Substitutions in an antibody Fv against an AlpA family regulator

The target's only histidine sat in a loop just past the end of a helix, and this corner of the protein formed the middle of the binding site. The target was an AlpA family transcriptional regulator from Pseudomonadota, and the binder was an antibody Fv. All complexes were modeled, and all binding outcomes were predicted from those models rather than measured.

Target sequence: MAQQFQEALIRKRAVLEMTGWSNSTLYNRIATGHFKPGVKVGSRMVAWPRSEVEAYIQARIAERDVEIGGAA

Starting design: VH: EVQLVQSGAEVKKPGSSVKVSCKASGGSFNKYPISWVRQAPGQGLEWMGAIIPAYDHANYAQKFQGRVTITADESTSTAYMELSSLRSEDTAVYYCARGQPGKSVLDYWGQGTLVTVSS VL: NFMLTQPHSVSESPGKTVTISCTRSSGSIRLASVQWYQQRPGSAPTTVIYENNKRPSGVPDRFSGSIDSSSNSASLTISGLKTEDEADYYCQSLDRSVDEKIFGGGTKLTVL

Folding the sequences together gives this model.
Amino acid sequence: MAQQFQEALIRKRAVLEMTGWSNSTLYNRIATGHFKPGVKVGSRMVAWPRSEVEAYIQARIAERDVEIGGAA
Amino acid sequence: EVQLVQSGAEVKKPGSSVKVSCKASGGSFNKYPISWVRQAPGQGLEWMGAIIPAYDHANYAQKFQGRVTITADESTSTAYMELSSLRSEDTAVYYCARGQPGKSVLDYWGQGTLVTVSS
Amino acid sequence: NFMLTQPHSVSESPGKTVTISCTRSSGSIRLASVQWYQQRPGSAPTTVIYENNKRPSGVPDRFSGSIDSSSNSASLTISGLKTEDEADYYCQSLDRSVDEKIFGGGTKLTVL
Repeated sequence: MAQQFQEALIRKRAVLEMTGWSNSTLYNRIATGHFKPGVKVGSRMVAWPRSEVEAYIQARIAERDVEIGGAA
Repeated sequence: EVQLVQSGAEVKKPGSSVKVSCKASGGSFNKYPISWVRQAPGQGLEWMGAIIPAYDHANYAQKFQGRVTITADESTSTAYMELSSLRSEDTAVYYCARGQPGKSVLDYWGQGTLVTVSS
Repeated sequence: NFMLTQPHSVSESPGKTVTISCTRSSGSIRLASVQWYQQRPGSAPTTVIYENNKRPSGVPDRFSGSIDSSSNSASLTISGLKTEDEADYYCQSLDRSVDEKIFGGGTKLTVL
């Protein structure tokens, strides 16, 4: 149906807004392996695929929903 | 190949501080997280915190919050861990270990630094 | 933080198979990847399994890792045991709620 084009790359501010994270939380999660680093898009610039950030958020929601509804 | 070389063993009195260094070679330094992990004699591994040098921001385990400071010097490719208000139970081997951003595994480990805290 | 519980020690004969368990005390074992490290006496740890079941280059394929959701545990399996496998083994995972790496208590493997 619709062709898939290159998805949007979003900068750190947008990632923080979508996740509700502080700057330090983002860096902590990259450092410990919880969240992937951004892709380099310039000499001093990194960005994240929007779909990757959205998938991360949906996975956290799904995990919460399983734990609330999980069997004892 | 990446190598991590740590400073030598130290003997410290209770109440003092220790600063252990970890010099990286054989690869890029700034983008990679450096963790500090300690091991008391006959005991297991305990993660203390980490830093990604390029972000100049350290993450600390809650147990060590307020006593540990982790820093990095990009010009010398060296990470540091300073532990203050030392007690006898801080006697341990302190390791630095390098991971990869966005991954949990610690790929490369320093040789360890024995810190002995005794009266 | 959650705990990762390992048996204190295991032993087995050369050529046999041993399995070391790593049980997570709260939250699902699947919430974060599990790594396994080998530590020989007097040496720093080295990675034998990462991301639940992957082997770094140079680690023999007789080392394998697995996850079992029903027991909420990870396992390291070493087949064809050799005397050089005698070491301490640690599992490791991530506590996402506080962004801390958590190690299991360690297992001493003796090869008799």

Numbering ran sequentially along each chain, and binder residues are marked heavy or light. In the starting model, heavy CDR2 lay along the target helix, with heavy Ile52, Tyr55, His57 and Asn59 covering target Ser24, Tyr27, Asn28, Ile30 and Ala31. Light CDR3 met the helix end and the loop. There, light Leu94 and Arg96 rested against the histidine, target His34, while salt bridges joined light Arg96 to target Glu63 and light Asp99 to target Arg29.

The first mutant, heavy Ala54Ile, left predicted affinity essentially unchanged. Neither alanine nor the larger isoleucine kept a steady contact from this CDR2 position, so the added hydrophobic surface apparently had no partner. The starting design remained the running best.

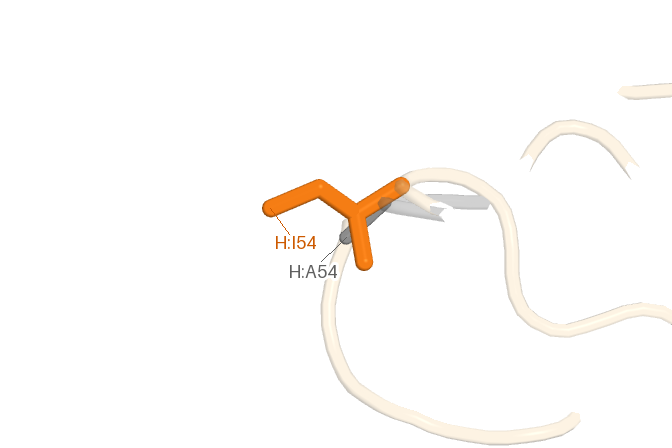
Heavy Ala54Ile, with the old side chain in gray and the new one in orange; target residues, blue in the close-ups, were too distant to be drawn here. Each close-up shows one of several predicted models, with close polar atoms joined by dashes; only those that persist from model to model count as bonds in the text.

Heavy Tyr55Asn + heavy Asn59Ser + light Arg96Ile was predicted to bind more weakly than the start and was not kept. Heavy Tyr55 had leaned on target Tyr27 and heavy Asn59 on target Asn28, and both replacements were smaller. Isoleucine at light 96 could not form the salt bridge to target Glu63. The mutant could not be placed reliably on the target, so lost packing and lost charge pairing were only likely explanations.

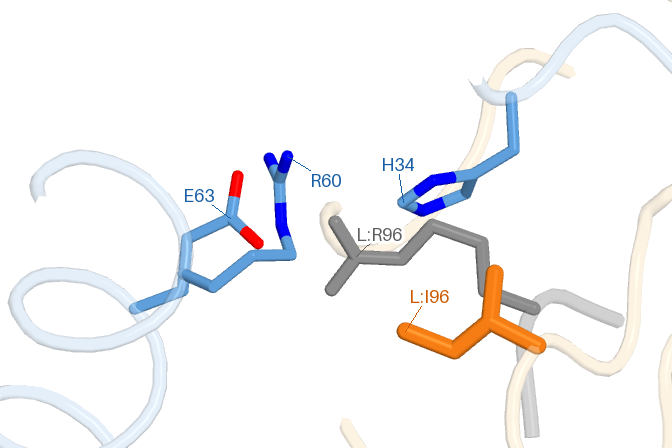
Light Arg96Ile with target His34, Arg60 and Glu63.

With heavy Lys31Arg + heavy Ala54Ile + heavy Pro101Leu, predicted affinity increased. In heavy CDR1, the lysine had made no steady contact, whereas arginine hydrogen bonded to the backbone of target Ser43, despite lying near the like charge of target Lys40. In heavy CDR3, proline had touched target Pro37, and leucine reached both Pro37 and Ile30, a nonpolar patch suited to an aliphatic side chain. Heavy Ile52 shifted from target Ile30 to Tyr27. Heavy Ile54 still had no partner and had been neutral alone, which pointed to the other two substitutions without separating them. All three were carried into the new running best.

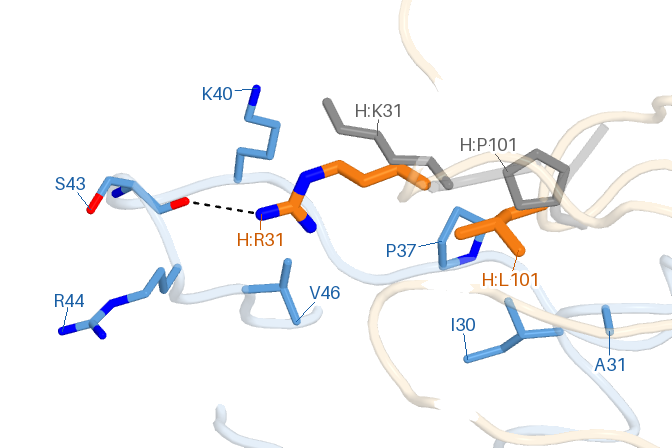
Heavy Pro101Leu and heavy Lys31Arg with target residues including Ile30, Pro37, Lys40 and Ser43.

Heavy Tyr55Phe + heavy Gly102His + light Asp99Asn was computed to be strongly unfavorable and was dropped. Heavy Gly102 had brought the CDR3 backbone close enough to hydrogen bond with the backbone of target Ile30, an approach that a histidine ring may have obstructed. Asparagine at light 99 removed the charge that had paired with target Arg29, while phenylalanine at heavy 55 retained a ring for target Tyr27. No dependable model of the complex emerged to test these readings.

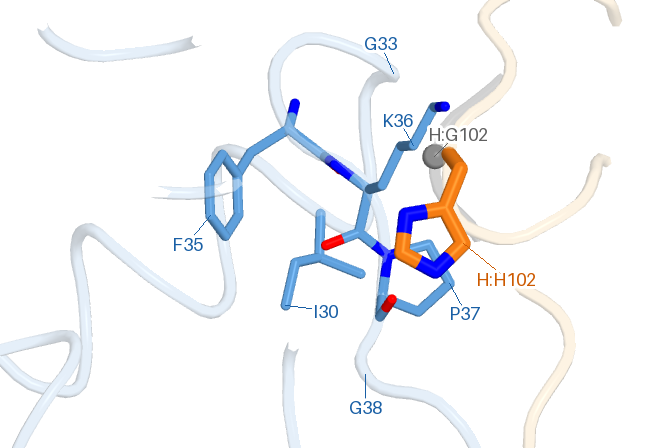
Heavy Gly102His laid onto the earlier design's pose, with target residues including Ile30, Gly33, Phe35 and Lys36.

Predicted affinity decreased for heavy Leu101Ile + heavy Lys103Gly + heavy Ser104Thr, all in CDR3, and the running best stood. Heavy Leu101 had covered target Ile30 and Pro37, whereas heavy Lys103 and Ser104 had only grazed the region of target Thr32 and Gly33. The new contacts were uncertain. Two beta-branched residues and a flexible glycine may have changed the shape that the loop preferred.

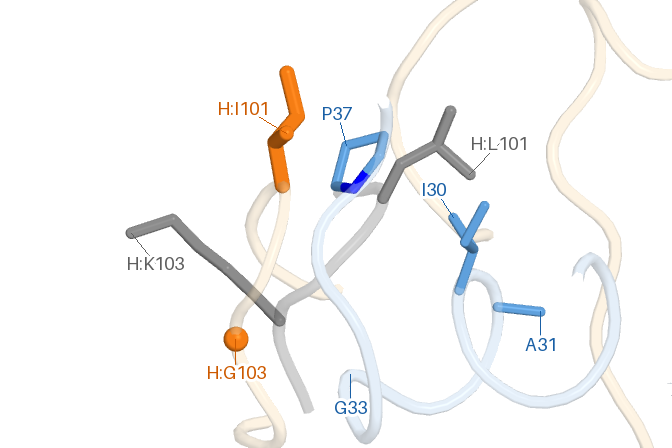
Heavy Leu101Ile and heavy Lys103Gly with target Ile30, Ala31, Gly33 and Pro37.

The mutant heavy Arg31Phe + heavy Leu101Ile + light Lys101Asp was predicted to bind far worse and was set aside. A phenylalanine side chain could not replace the arginine's hydrogen bond to target Ser43, and isoleucine again altered the shape facing target Ile30 and Pro37. Light Lys101 had only brushed target Thr32 in the running best, but aspartate would have put a negative charge near the carboxyl end of the helix, where backbone oxygens tend to repel it. Without a trustworthy pose, these remained possibilities.

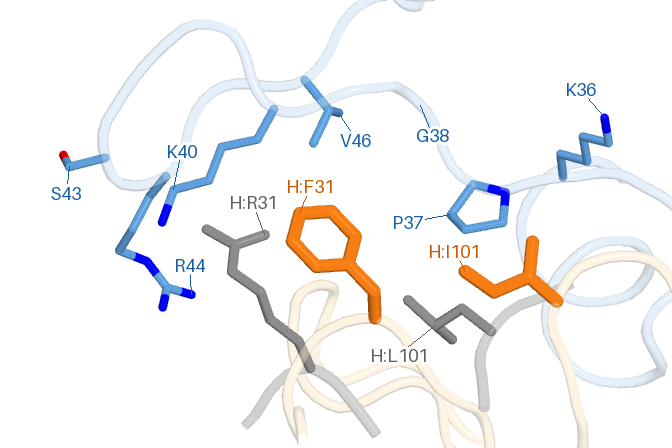
Heavy Arg31Phe and heavy Leu101Ile with target residues including Pro37, Lys40, Ser43 and Arg44.

Heavy His57Leu + heavy Lys103Asn + light Arg96Tyr brought a large decrease in predicted affinity and was not retained. Heavy His57 had lain against target Ser24 and Tyr27 and hydrogen bonded to Asn28. Light Arg96 had by now added a hydrogen bond to target His34 alongside its salt bridge, while heavy Lys103 made little contact. The binding geometry was unresolved, but leucine lacked the polar ring and tyrosine the positive charge, so both chains plausibly lost polar interactions.

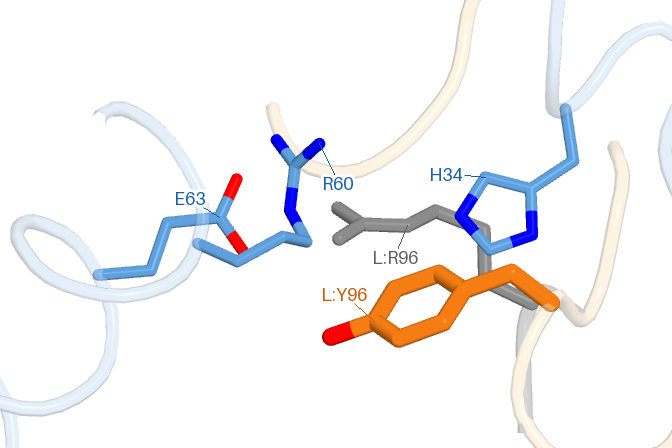
Light Arg96Tyr laid onto the earlier design's pose, with target His34, Arg60 and Glu63.

Heavy Lys103Ser + light Arg30Leu + light Lys101Phe was predicted to bind more tightly and became the running best. Light Phe101 settled against target Thr32, whose methyl group offered the ring a nonpolar surface that the lysine had scarcely used. Heavy Ser103 formed a main-chain hydrogen bond with target Gly33, and heavy Ser104 gained a bond to the backbone of target Thr32. Light 30, in CDR1, had no steady contact before or after. Elsewhere, heavy Arg31 moved away from target Lys40, heavy Trp47 lost its contact with target Thr32, and heavy Ile52 returned from target Tyr27 to Ile30. This mutant alone could not apportion the gain.

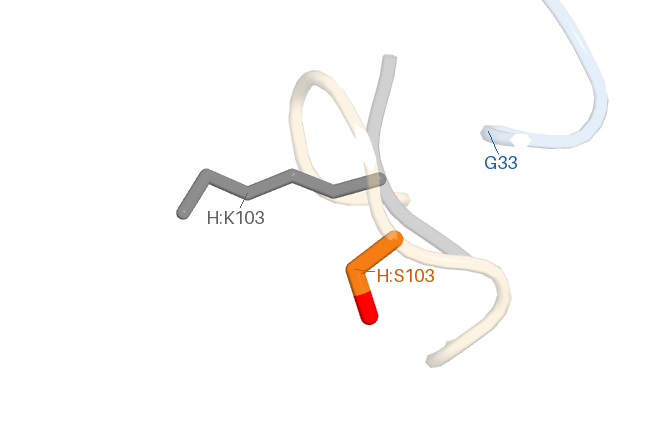
Heavy Lys103Ser with target Gly33.

For heavy Gly102His + heavy Ser103Asn + light Asp99Arg, predicted affinity fell sharply, and none was kept. Light Asp99 had touched target Asn28 and paired with Arg29, so arginine would have turned attraction into repulsion. The heavy substitutions added bulk where CDR3 skimmed target Gly33 and Lys36, perhaps disturbing the main-chain bond from heavy Ser103. The modeled complex was too uncertain to distinguish these effects.

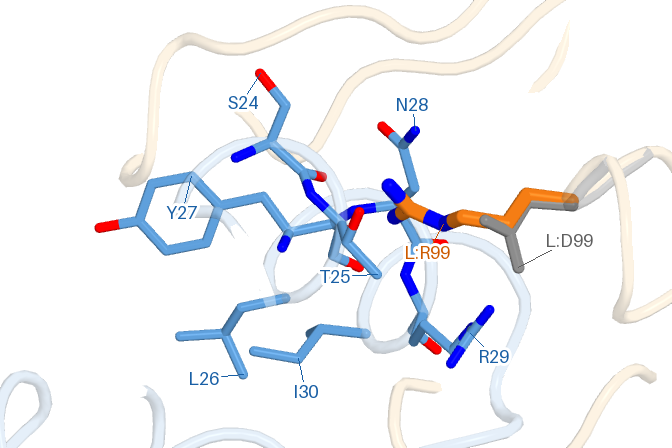
Light Asp99Arg laid onto the earlier design's pose, with target Ser24 through Ile30, including Asn28 and Arg29.

Heavy His57Lys + heavy Leu101Met + light Phe101Leu was predicted to bind much more weakly, leaving the running best in place. Lysine was probably a poor stand-in for a histidine that had both covered target Tyr27 and bonded to Asn28. Methionine offered target Pro37 a more flexible partner, and leucine offered target Thr32 a smaller one. Where these side chains ended up could not be established.

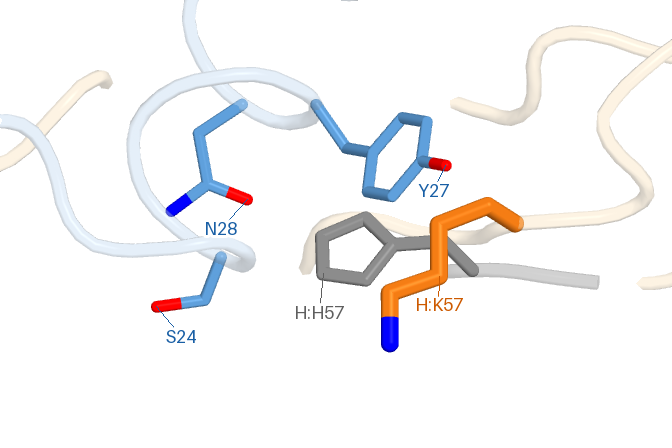
Heavy His57Lys with target Ser24, Tyr27 and Asn28.

The combination heavy Gly102Pro + light Arg96Gln + light Phe101Tyr was computed to be highly unfavorable and was discarded. It gave no reliable pose, so any explanation rested on chemistry. Proline removed a backbone NH and restricted the loop beside target Gly33, glutamine had no charge for target Glu63, and tyrosine added a hydroxyl that may have fitted poorly near target Thr32.

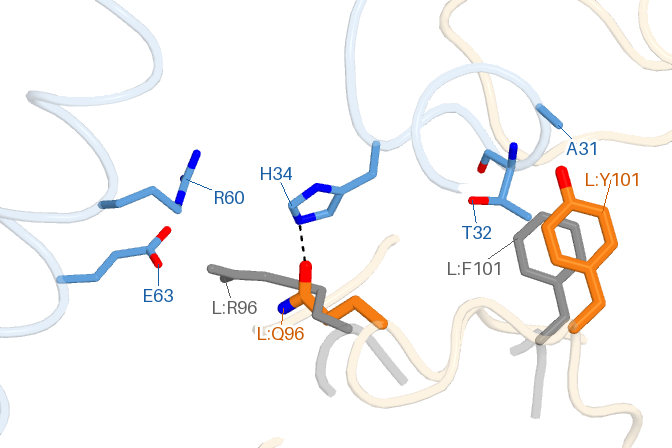
Light Arg96Gln and light Phe101Tyr with target Ala31, Thr32, His34, Arg60 and Glu63.

Heavy Ser103Asp, on its own, decreased predicted affinity and was not kept. The main-chain hydrogen bond to target Gly33 gave way to a glancing contact. A carboxylate may have been unwelcome among the backbone oxygens at the helix end, with no salt bridge to compensate.

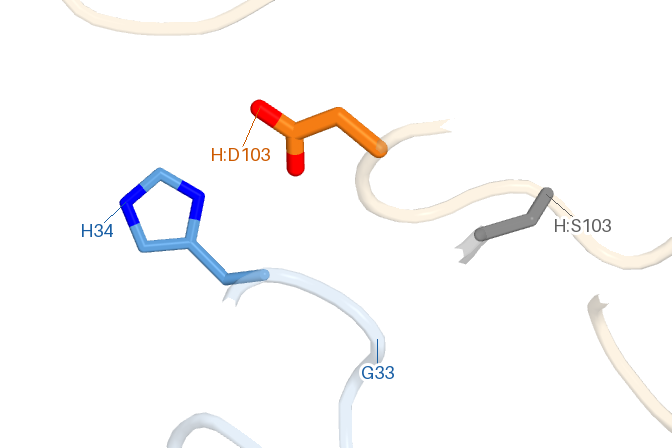
Heavy Ser103Asp with target Gly33 and His34.

Heavy Arg31Glu + heavy Gly102His + light Leu94Asn was predicted to bind far worse and was dropped. Heavy Glu31 made a salt bridge to target Lys40, where arginine had only brushed target Pro37 and Gly38, but this evidently did not offset the other changes. Light Asn94 stayed against target His34 yet lost the leucine's contact with Thr32. Heavy His102 hardly met target Gly33, and the hydrogen bonds from heavy Ser103 to target Gly33 and from light Arg96 to target His34 disappeared. The fit at the center of the site seemed to have loosened.

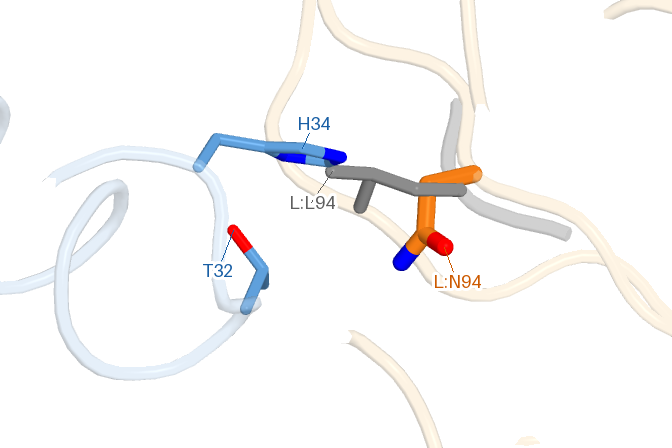
Light Leu94Asn with target Thr32 and His34.

With heavy Tyr55Gln + light Leu31Val + light Arg96Ala, predicted affinity decreased, and the running best was unchanged. Heavy Gln55 touched and hydrogen bonded to target Tyr27 but lacked the tyrosine's reach to Ile30. Light Val31 met target Glu63 and Glu67, where leucine had only grazed Glu63. Light Ala96 still touched target His34 and bonded through its backbone to Arg29, but gave up the His34 hydrogen bond, the Glu63 salt bridge and the contact with Arg60. The losses apparently outweighed both the new contacts and the relief from the like charge of target Arg60.

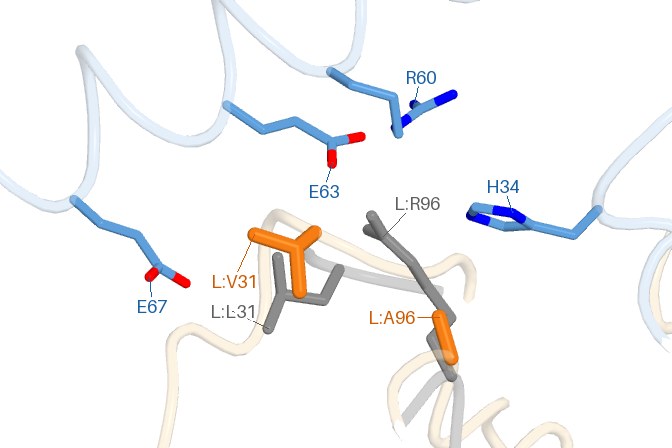
Light Arg96Ala and light Leu31Val with target His34, Arg60, Glu63 and Glu67.

Heavy Ser103Lys, which restored the starting residue, was computed to be favorable and became the running best. The local contacts did not explain this, since lysine lost the main-chain bond to target Gly33 and only skimmed Ala31, Thr32 and Gly33. Farther away, heavy Ile54 came against target Arg44, and the framework residue heavy Glu74 formed a salt bridge with the same arginine. A small shift of the whole Fv may have accounted for the gain.

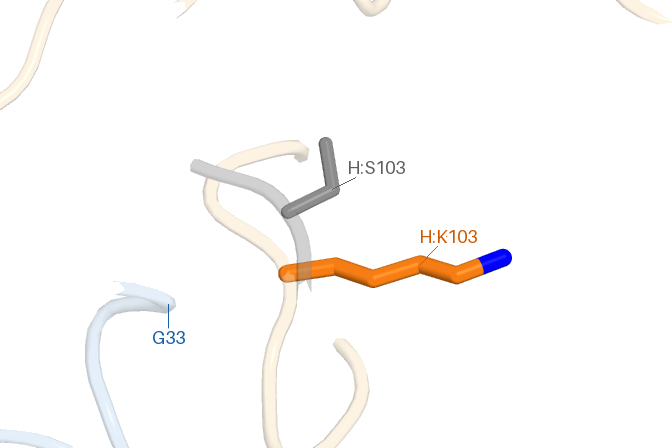
Heavy Ser103Lys with target Gly33.

That mutant was the best design overall and was predicted to bind far more tightly than the start, with moderate confidence in its modeled interface. It carried heavy Lys31Arg + heavy Ala54Ile + heavy Pro101Leu + light Arg30Leu + light Lys101Phe. With heavy Lys103 restored, its advantage over the third mutant lay in the light pair, of which only Phe101 touched the target.

Final design: VH: EVQLVQSGAEVKKPGSSVKVSCKASGGSFNRYPISWVRQAPGQGLEWMGAIIPIYDHANYAQKFQGRVTITADESTSTAYMELSSLRSEDTAVYYCARGQLGKSVLDYWGQGTLVTVSS VL: NFMLTQPHSVSESPGKTVTISCTRSSGSILLASVQWYQQRPGSAPTTVIYENNKRPSGVPDRFSGSIDSSSNSASLTISGLKTEDEADYYCQSLDRSVDEFIFGGGTKLTVL

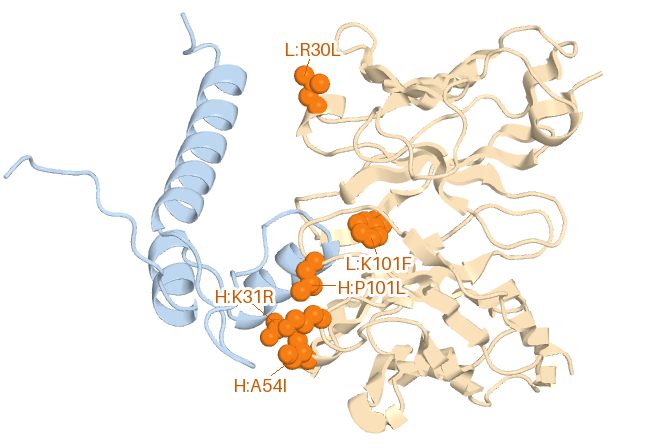
The whole final complex, with the target in pale blue, the binder in pale orange and the side chains that differ from the start as orange spheres.

The predictions favored a binder that enclosed the helix end and the histidine loop. On the light chain, this meant nonpolar Leu94 and Phe101 around target Thr32, a long cationic Arg96 reaching target His34 and Glu63, and an acidic Asp99 opposite target Arg29. On the heavy chain, it meant the rings of Tyr55 and His57 against target Tyr27, with the histidine also bonding to target Asn28, an aliphatic Leu101 over target Ile30 and Pro37, and Gly102 allowing a close backbone approach. At heavy 103, lysine was preferred to serine, and serine to aspartate. Heavy Ile54 and Glu74 extended the interface to target Arg44.

The predictions disfavored bulk or proline at heavy 102, an acid at heavy 103, isoleucine or methionine at heavy 101, loss of the rings at heavy 55 and 57, and removal or reversal of the charges at light 96 and 99. Apart from heavy 103, these cautions came from combined substitutions, so they applied more firmly to the combinations than to any single position.